# Design review: an antibody Fv against a bacterial carrier domain

The target was a bacterial carrier domain-containing protein: MEKDKIQACVIQSILSVKKDLSRGDIQLESSFIEDLNFDSMGLVQLAGALEKNFNRSLPISEWVQANQETGLKVSSLITFLKVHNP

The starting design was an antibody Fv: VH: EVQLVESGGGVVQPGRSLRLSCAASGFTEDEPFSHWVRQAPGKGLEWVAVILEQSSFKYYADSVKGRFTISRDNSKSTLYLQMNNLRAEDTAVYYCARTDFGGSKSSDNSSIYFEYWGQGTLVTVSS VL: QSVLTQPPSVSAAPGQKVTISCSGSSSIIGLFPFSWYQQLPGTAPKLLIYDNSKRSSGIPDRFSGSKSGTSATLGITGLQTGDEADYYCGTFDLLSLRAVFGGGTKLTVL

This is the structural model for those sequences.
Amino acid sequence: MEKDKIQACVIQSILSVKKDLSRGDIQLESSFIEDLNFDSMGLVQLAGALEKNFNRSLPISEWVQANQETGLKVSSLITFLKVHNP
Amino acid sequence: EVQLVESGGGVVQPGRSLRLSCAASGFTEDEPFSHWVRQAPGKGLEWVAVILEQSSFKYYADSVKGRFTISRDNSKSTLYLQMNNLRAEDTAVYYCARTDFGGSKSSDNSSIYFEYWGQGTLVTVSS
Amino acid sequence: QSVLTQPPSVSAAPGQKVTISCSGSSSIIGLFPFSWYQQLPGTAPKLLIYDNSKRSSGIPDRFSGSKSGTSATLGITGLQTGDEADYYCGTFDLLSLRAVFGGGTKLTVL
């Protein structure tokens, strides 16, 4: 998947879960939990939406482990997926 | 008043299939999330699967992914779990459970917790 | 290798108090609230506590919950023989993207 499409797919997945948000509410430095207000059920839905849109299993636990000290941010998910998109 | 009632459990051999049902009654609104949770004999609780209301979105524990399918029939207020290729490790009491969002779409401050439980249905997988 | 660790059993006399601990295995466990469930012998689990410390409807105030870091505690005061049951903590585990439960604690009232 091309890199520009990865960002669009992530944002689309976020919007599909958080229907109260608009694209303008989502910044690259937004934290999924603290800024976008994902709770546990929202994170399950996000994982499902991402796997559907990428049509494969995603190593989400590796992303969490690599980024738990710097925060779980939109930009870190995009970067992680760009590195792991064969 | 409000009830969740599981059915469809039984004794089956490994490799066979069963379909569990959970009938909901007494609820004034449909809950957006419905779950299956299981408990092996003498063991603790294990979350199995979730489905969103009026959605094809479904999510599964790794131990059952690819073998189990959760589904709903909202016209009958019934939740299903299709269990294929059953293994001895799937032996458990299976509960349906609902997350209390009150029919609200808000996820701001909620975590996963299970307010309503059925009484369970036993699945035994043995030769 | 449980994500949530509980003591296997606790006991106390009627009228006394007891606490049941629930320890998370990593710092990520502390990101989300804990819940507590009572399972009387031969019955389905019943929600006692959600969002760390909020009592479910109809639960008396002698049941309490708290969270400290990656750990949660269920407190029960004024113990009654009817409190003899298995108690489970639960939370969301971000690493596995699922609800997880502790292994359960058997409370004996002697």

Numbering is sequential along each chain. Antibody residues are marked VH or VL, and unmarked residues are the target's.

The site centred on a helix bearing Ser40, Met41, Leu43, Val44 and Gln45, just after the loop residue Asp39. VH lay mainly against Met41, Val44, Gln45 and Gly48. VL covered Asp39, Ser40 and Leu43 and reached a second helical stretch from Ile60 to Gln68.

All structures and outcomes here were computed, and none was tested experimentally. Each step modified the incumbent, the best design up to that point.

## Step 1: VL F32Y

Model output for VL F32Y indicated impaired binding, and the starting design stayed. VL Phe32, in CDR-L1, had packed against Asp39, Ser40 and Leu43. The tyrosine variant could not be placed reliably on the target, so any cost of its added hydroxyl could not be traced to contacts.

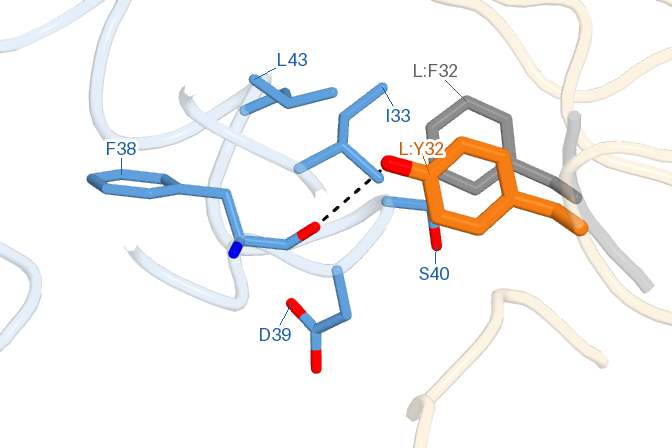
VL F32Y near Asp39, Ser40 and Leu43, with the old side chain gray, the new one orange and target residues blue. Throughout, dashed lines are the polar contacts of just the one model drawn; only those that persist from model to model count as bonds in the text.

## Step 2: VH S110G and I112M

Grafting VH S110G and I112M onto the incumbent improved its predicted grip, and both were kept. In CDR-H3, VH Ser110 had only grazed Asp39 and Ser40, whereas glycine hydrogen-bonded to Ser40 through its backbone. VH Met112 retained the isoleucine's backbone bond to Ser40 and packing on Met41, but no longer packed on Ser40. Greater flexibility may have helped the loop settle, though neither substitution was tested alone.

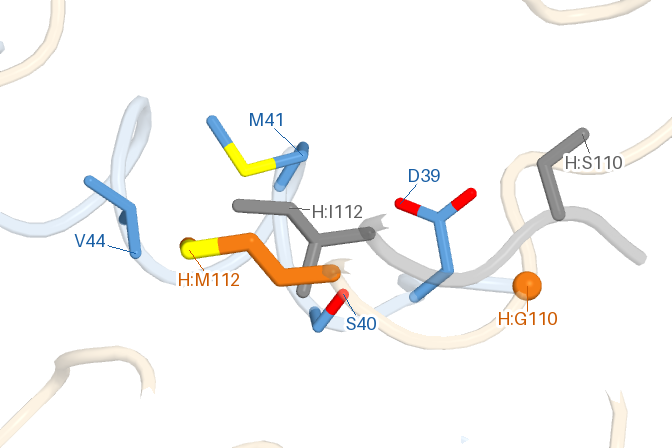
VH S110G and I112M beside Asp39, Ser40, Met41 and Val44.

## Step 3: VL L97F

The predicted binding call for VL L97F was a gain, and it was carried forward. In CDR-L3, leucine had packed only on Ile60, while phenylalanine also reached Leu43, Val44, Ala47 and Ser61. The larger ring probably filled a mostly hydrophobic space between the two helical stretches. Meanwhile, VH Phe101 gained contact with Met41, and the backbone bond from VH Gly110 moved from Ser40 to Asp39.

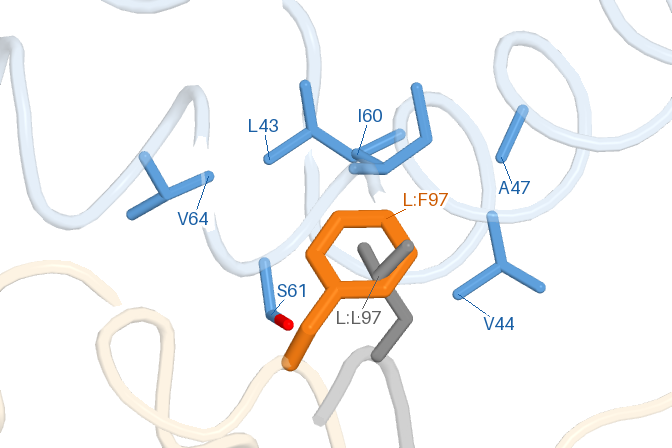
VL L97F among Leu43, Val44, Ala47, Ile60, Ser61 and Val64.

## Step 4: VL I28H

For VL I28H, the model indicated improved binding, and the variant became the incumbent. In CDR-L1, isoleucine had by now only brushed Gln68. Histidine packed on it and hydrogen-bonded to its backbone, a plausible benefit of a polar ring beside a polar residue. VH Gly110 lost its bond to Asp39.

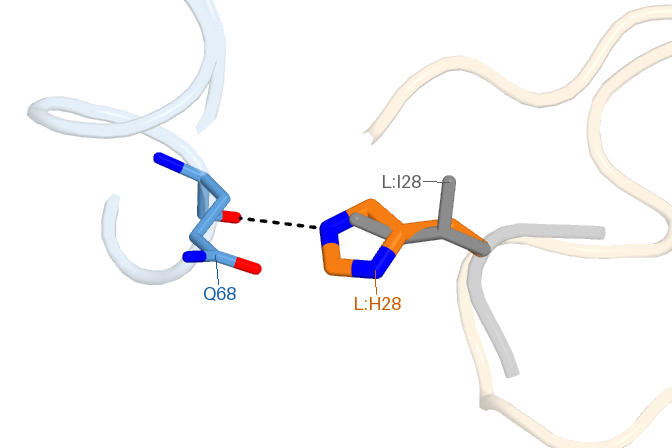
VL I28H beside Gln68.

## Step 5: VL F32Y

Adding VL F32Y to this incumbent greatly loosened its predicted grip, and it was dropped. VL Phe32 had packed on Ile33, Asp39, Ser40 and Leu43. Tyrosine retained the two polar neighbours but lost both hydrophobic ones. Together with step 1, this suggested that a hydroxyl fitted poorly against Ile33 and Leu43.

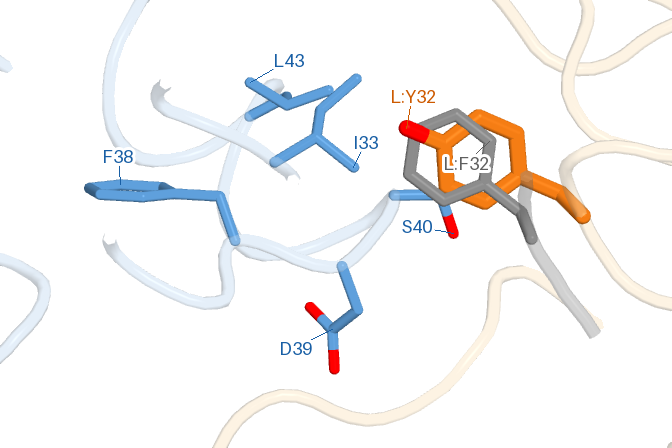
VL F32Y near Ile33, Asp39, Ser40 and Leu43.

## Step 6: VL H28T

The computed call for VL H28T was essentially no change, so histidine stayed. The shorter threonine gave up both the packing and the hydrogen bond at Gln68 and made no lasting target contact. Those interactions thus appeared dispensable, and they could not fully explain step 4.

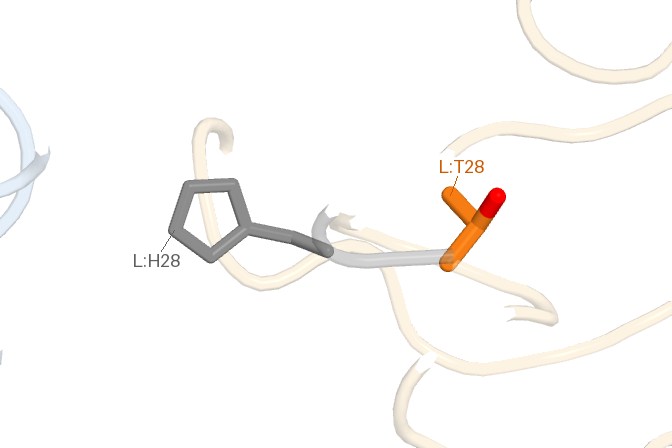
VL H28T, with the old binder laid onto the new pose and no target residue close enough to draw.

## Step 7: VH S111D

Modelling VH S111D gave improved binding, and it was retained. In CDR-H3, serine had only skimmed Asp39, Ser40 and Met41. Aspartate hydrogen-bonded to both the backbone and side chain of Ser40, and VH Gly110 regained its bond to Asp39. Carboxylates suit the exposed backbone amides at the start of a helix, which may have outweighed repulsion from nearby Asp39.

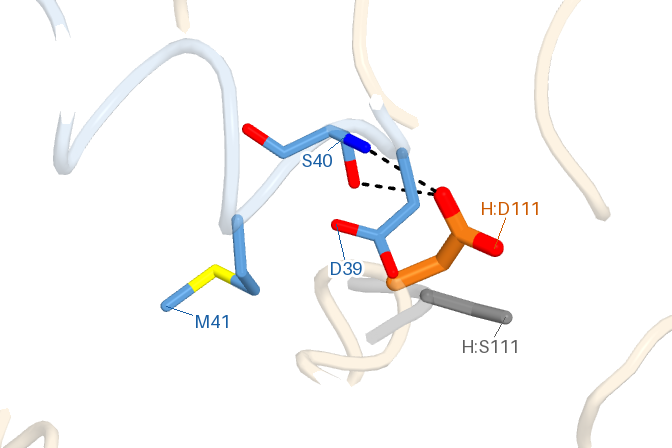
VH S111D beside Asp39, Ser40 and Met41.

## Step 8: VH G110R and VL F32L

Grafting on VH G110R and VL F32L weakened the predicted grip, and neither was kept. VH Arg110 held the backbone bond to Asp39 but lost glycine's backbone-to-backbone bond with Met41. VL Leu32 still packed on Ile33, Asp39 and Ser40 but no longer reached Leu43, echoing the tyrosine in step 5. Either substitution could have been responsible.

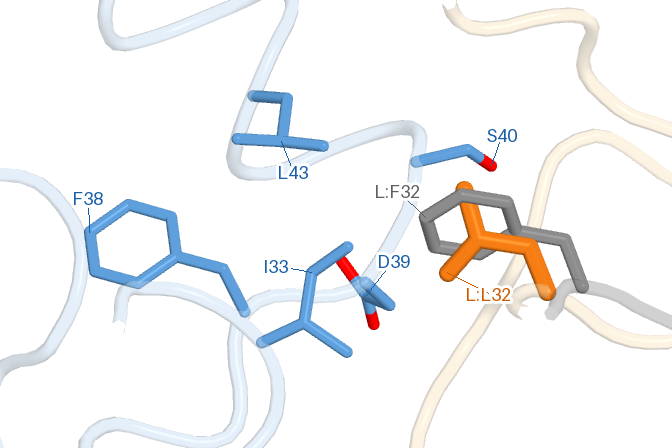
VL F32L near Ile33, Asp39, Ser40 and Leu43.

## Step 9: VH L52M

The binding prediction for VH L52M was about level, and the incumbent stood. At this CDR-H2 position, methionine packed on Gln45 just as leucine had, consistent with exchanging hydrophobic side chains of similar size.

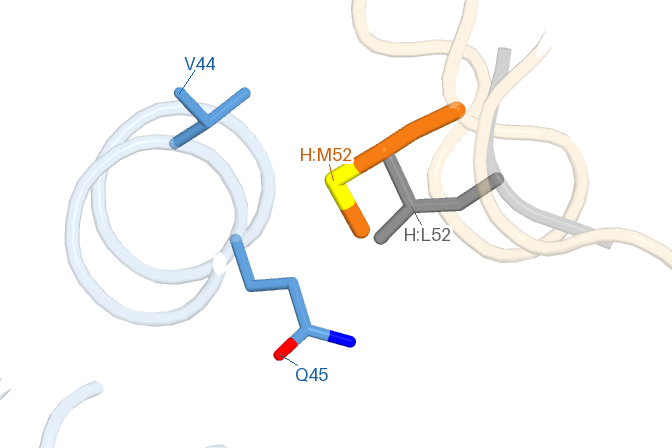
VH L52M beside Val44 and Gln45.

## Step 10: VH F33W and VL F92H

Model output for VH F33W with VL F92H showed severely impaired binding, and both were discarded. VH Phe33 in CDR-H1 had packed on Met41 and Gln45, and VL Phe92 in CDR-L3 on Ser40 and Val44. The variant had no dependable binding pose. Tryptophan's bulk or histidine's polarity might have disrupted this central packing, but their effects could not be separated.

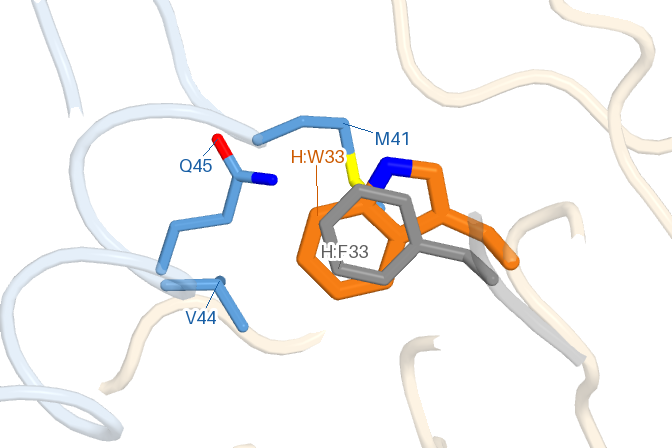
VH F33W near Met41, Val44 and Gln45, with the variant laid onto the earlier design's pose.

## Step 11: VH L52M and F57T

Introducing VH L52M and F57T tightened the predicted grip, and both were carried forward. In CDR-H2, VH Phe57 had covered Val44, Ala47 and Gly48, while threonine packed only on Gly48. VH Tyr59 now packed on Val44, Ala47 and Glu51, and VH Met52 reached Val44 as well as Gln45. Removing the ring apparently made room for its neighbours. Since VH L52M alone had been neutral, the benefit probably required threonine, with or without help from methionine.

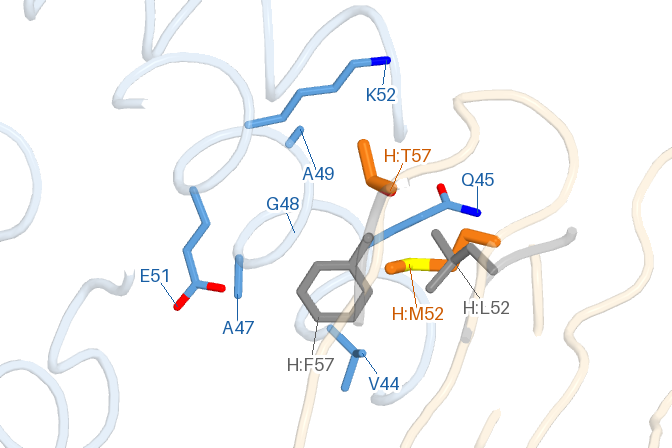
VH L52M and F57T along Val44, Gln45, Ala47, Gly48 and Glu51.

## Step 12: VH G110Y

The modelled call for VH G110Y was no real change, and glycine stayed. Tyrosine preserved both backbone bonds, to Asp39 and Met41, and added no packing. This position seemed to work through its main chain, so neither step 2 nor step 8 established a need for glycine.

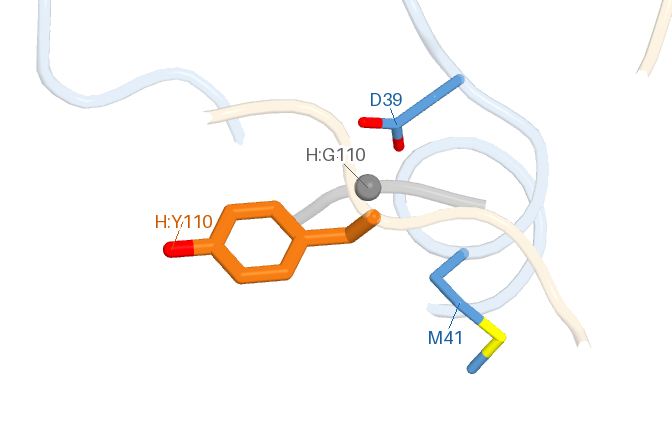
VH G110Y beside Asp39 and Met41.

## Step 13: VH T57D and M112T

For VH T57D with M112T, the model indicated impaired binding, and the pair was dropped. VH Asp57 kept Gly48, added Ala49 and formed a salt bridge with Lys52. VH Thr112 kept methionine's contacts and added a hydrogen bond to Ser40, while VH Asp111 lost its bond to the Ser40 backbone. That loss, or the cost of shielding polar groups from water, may have outweighed the additions. Neither substitution was isolated.

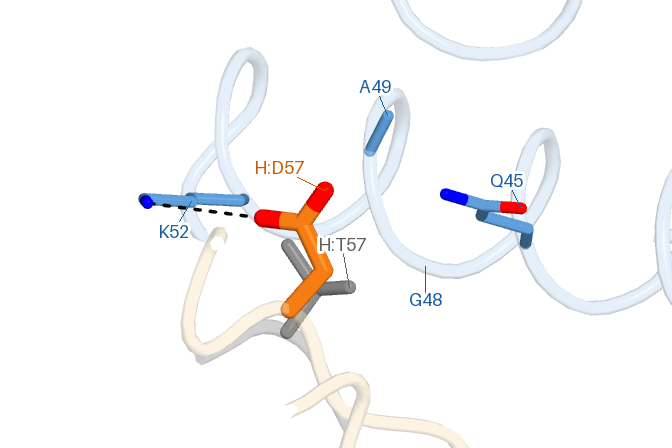
VH T57D near Gln45, Gly48, Ala49 and Lys52.

## Step 14: VH F33Y and VL S96H

Grafting on VH F33Y and VL S96H left the predicted grip about the same, so neither was adopted. VH Tyr33 still packed on Met41 but hydrogen-bonded to Gln45 instead of packing on it, perhaps an even trade. In CDR-L3, VL Ser96 had only grazed Ser61, and histidine touched Ser61 and Gln65 just as lightly.

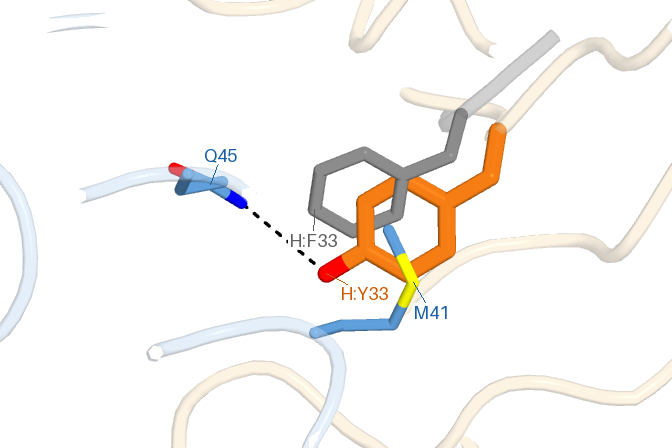
VH F33Y beside Met41 and Gln45.

## Step 15: VH N109M

The predicted call for VH N109M was little change, and the incumbent stood. In CDR-H3, asparagine had made only glancing contacts. Methionine packed on Met41, Gly42 and Gln45 and bonded to Asp39 through its backbone. However, VH Asp108 now lay close to Asp39, and repulsion may have offset the extra packing.

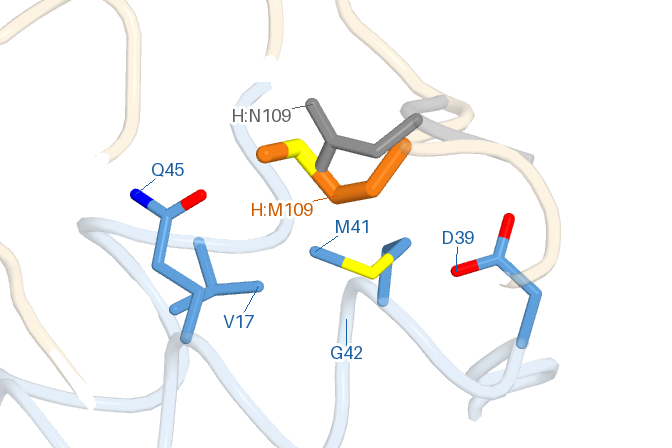
VH N109M near Val17, Asp39, Met41, Gly42 and Gln45.

## The final design

The best design came from step 11 and was predicted to bind far better than the start, with a confidently modelled interface. It carried VH L52M, F57T, S110G, S111D and I112M, plus VL I28H and L97F.

Its sequences were: VH: EVQLVESGGGVVQPGRSLRLSCAASGFTEDEPFSHWVRQAPGKGLEWVAVIMEQSSTKYYADSVKGRFTISRDNSKSTLYLQMNNLRAEDTAVYYCARTDFGGSKSSDNGDMYFEYWGQGTLVTVSS VL: QSVLTQPPSVSAAPGQKVTISCSGSSSHIGLFPFSWYQQLPGTAPKLLIYDNSKRSSGIPDRFSGSKSGTSATLGITGLQTGDEADYYCGTFDLLSFRAVFGGGTKLTVL

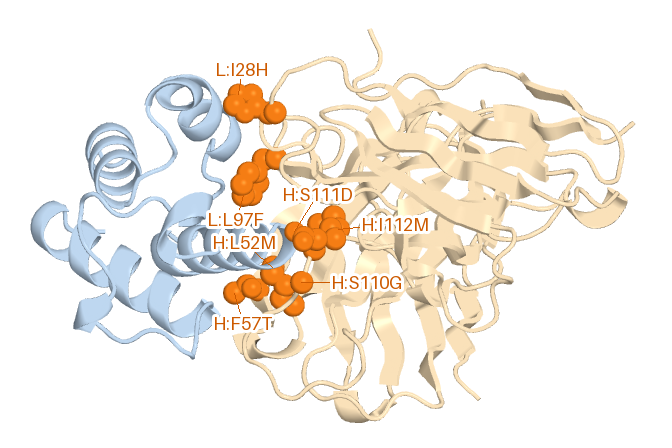
The final complex, with the target pale blue, the binder pale orange and side chains that differ from the start as orange spheres.

## What this target wants

The predictions favored hydrophobic packing around the central helix. Phenylalanine suited VL 97, spanning Leu43, Val44, Ala47 and Ile60, and VL 32, against Ile33 and Leu43. VL Phe92 covered Ser40 and Val44, while VH Phe33, His35, Phe101 and Met112 surrounded Met41. A small threonine at VH 57, alongside VH Met52, appeared to let VH Tyr59 lie against the helix.

At Asp39, Ser40 and Met41, the models favored hydrogen bonds from an aspartate at VH 111 and the backbone of VH 110 and 112. Salt bridges from VH Asp108 to Lys18 and VH Lys65 to Glu51 were present but never probed. VL 28 accepted histidine or threonine, and VH 109 and 110 tolerated larger side chains.

The predictions argued most clearly against tyrosine at VL 32. They also disfavored three pairs: VH G110R with VL F32L, VH F33W with VL F92H, and VH T57D with M112T. Additional contacts, even a salt bridge, did not reliably improve predicted binding.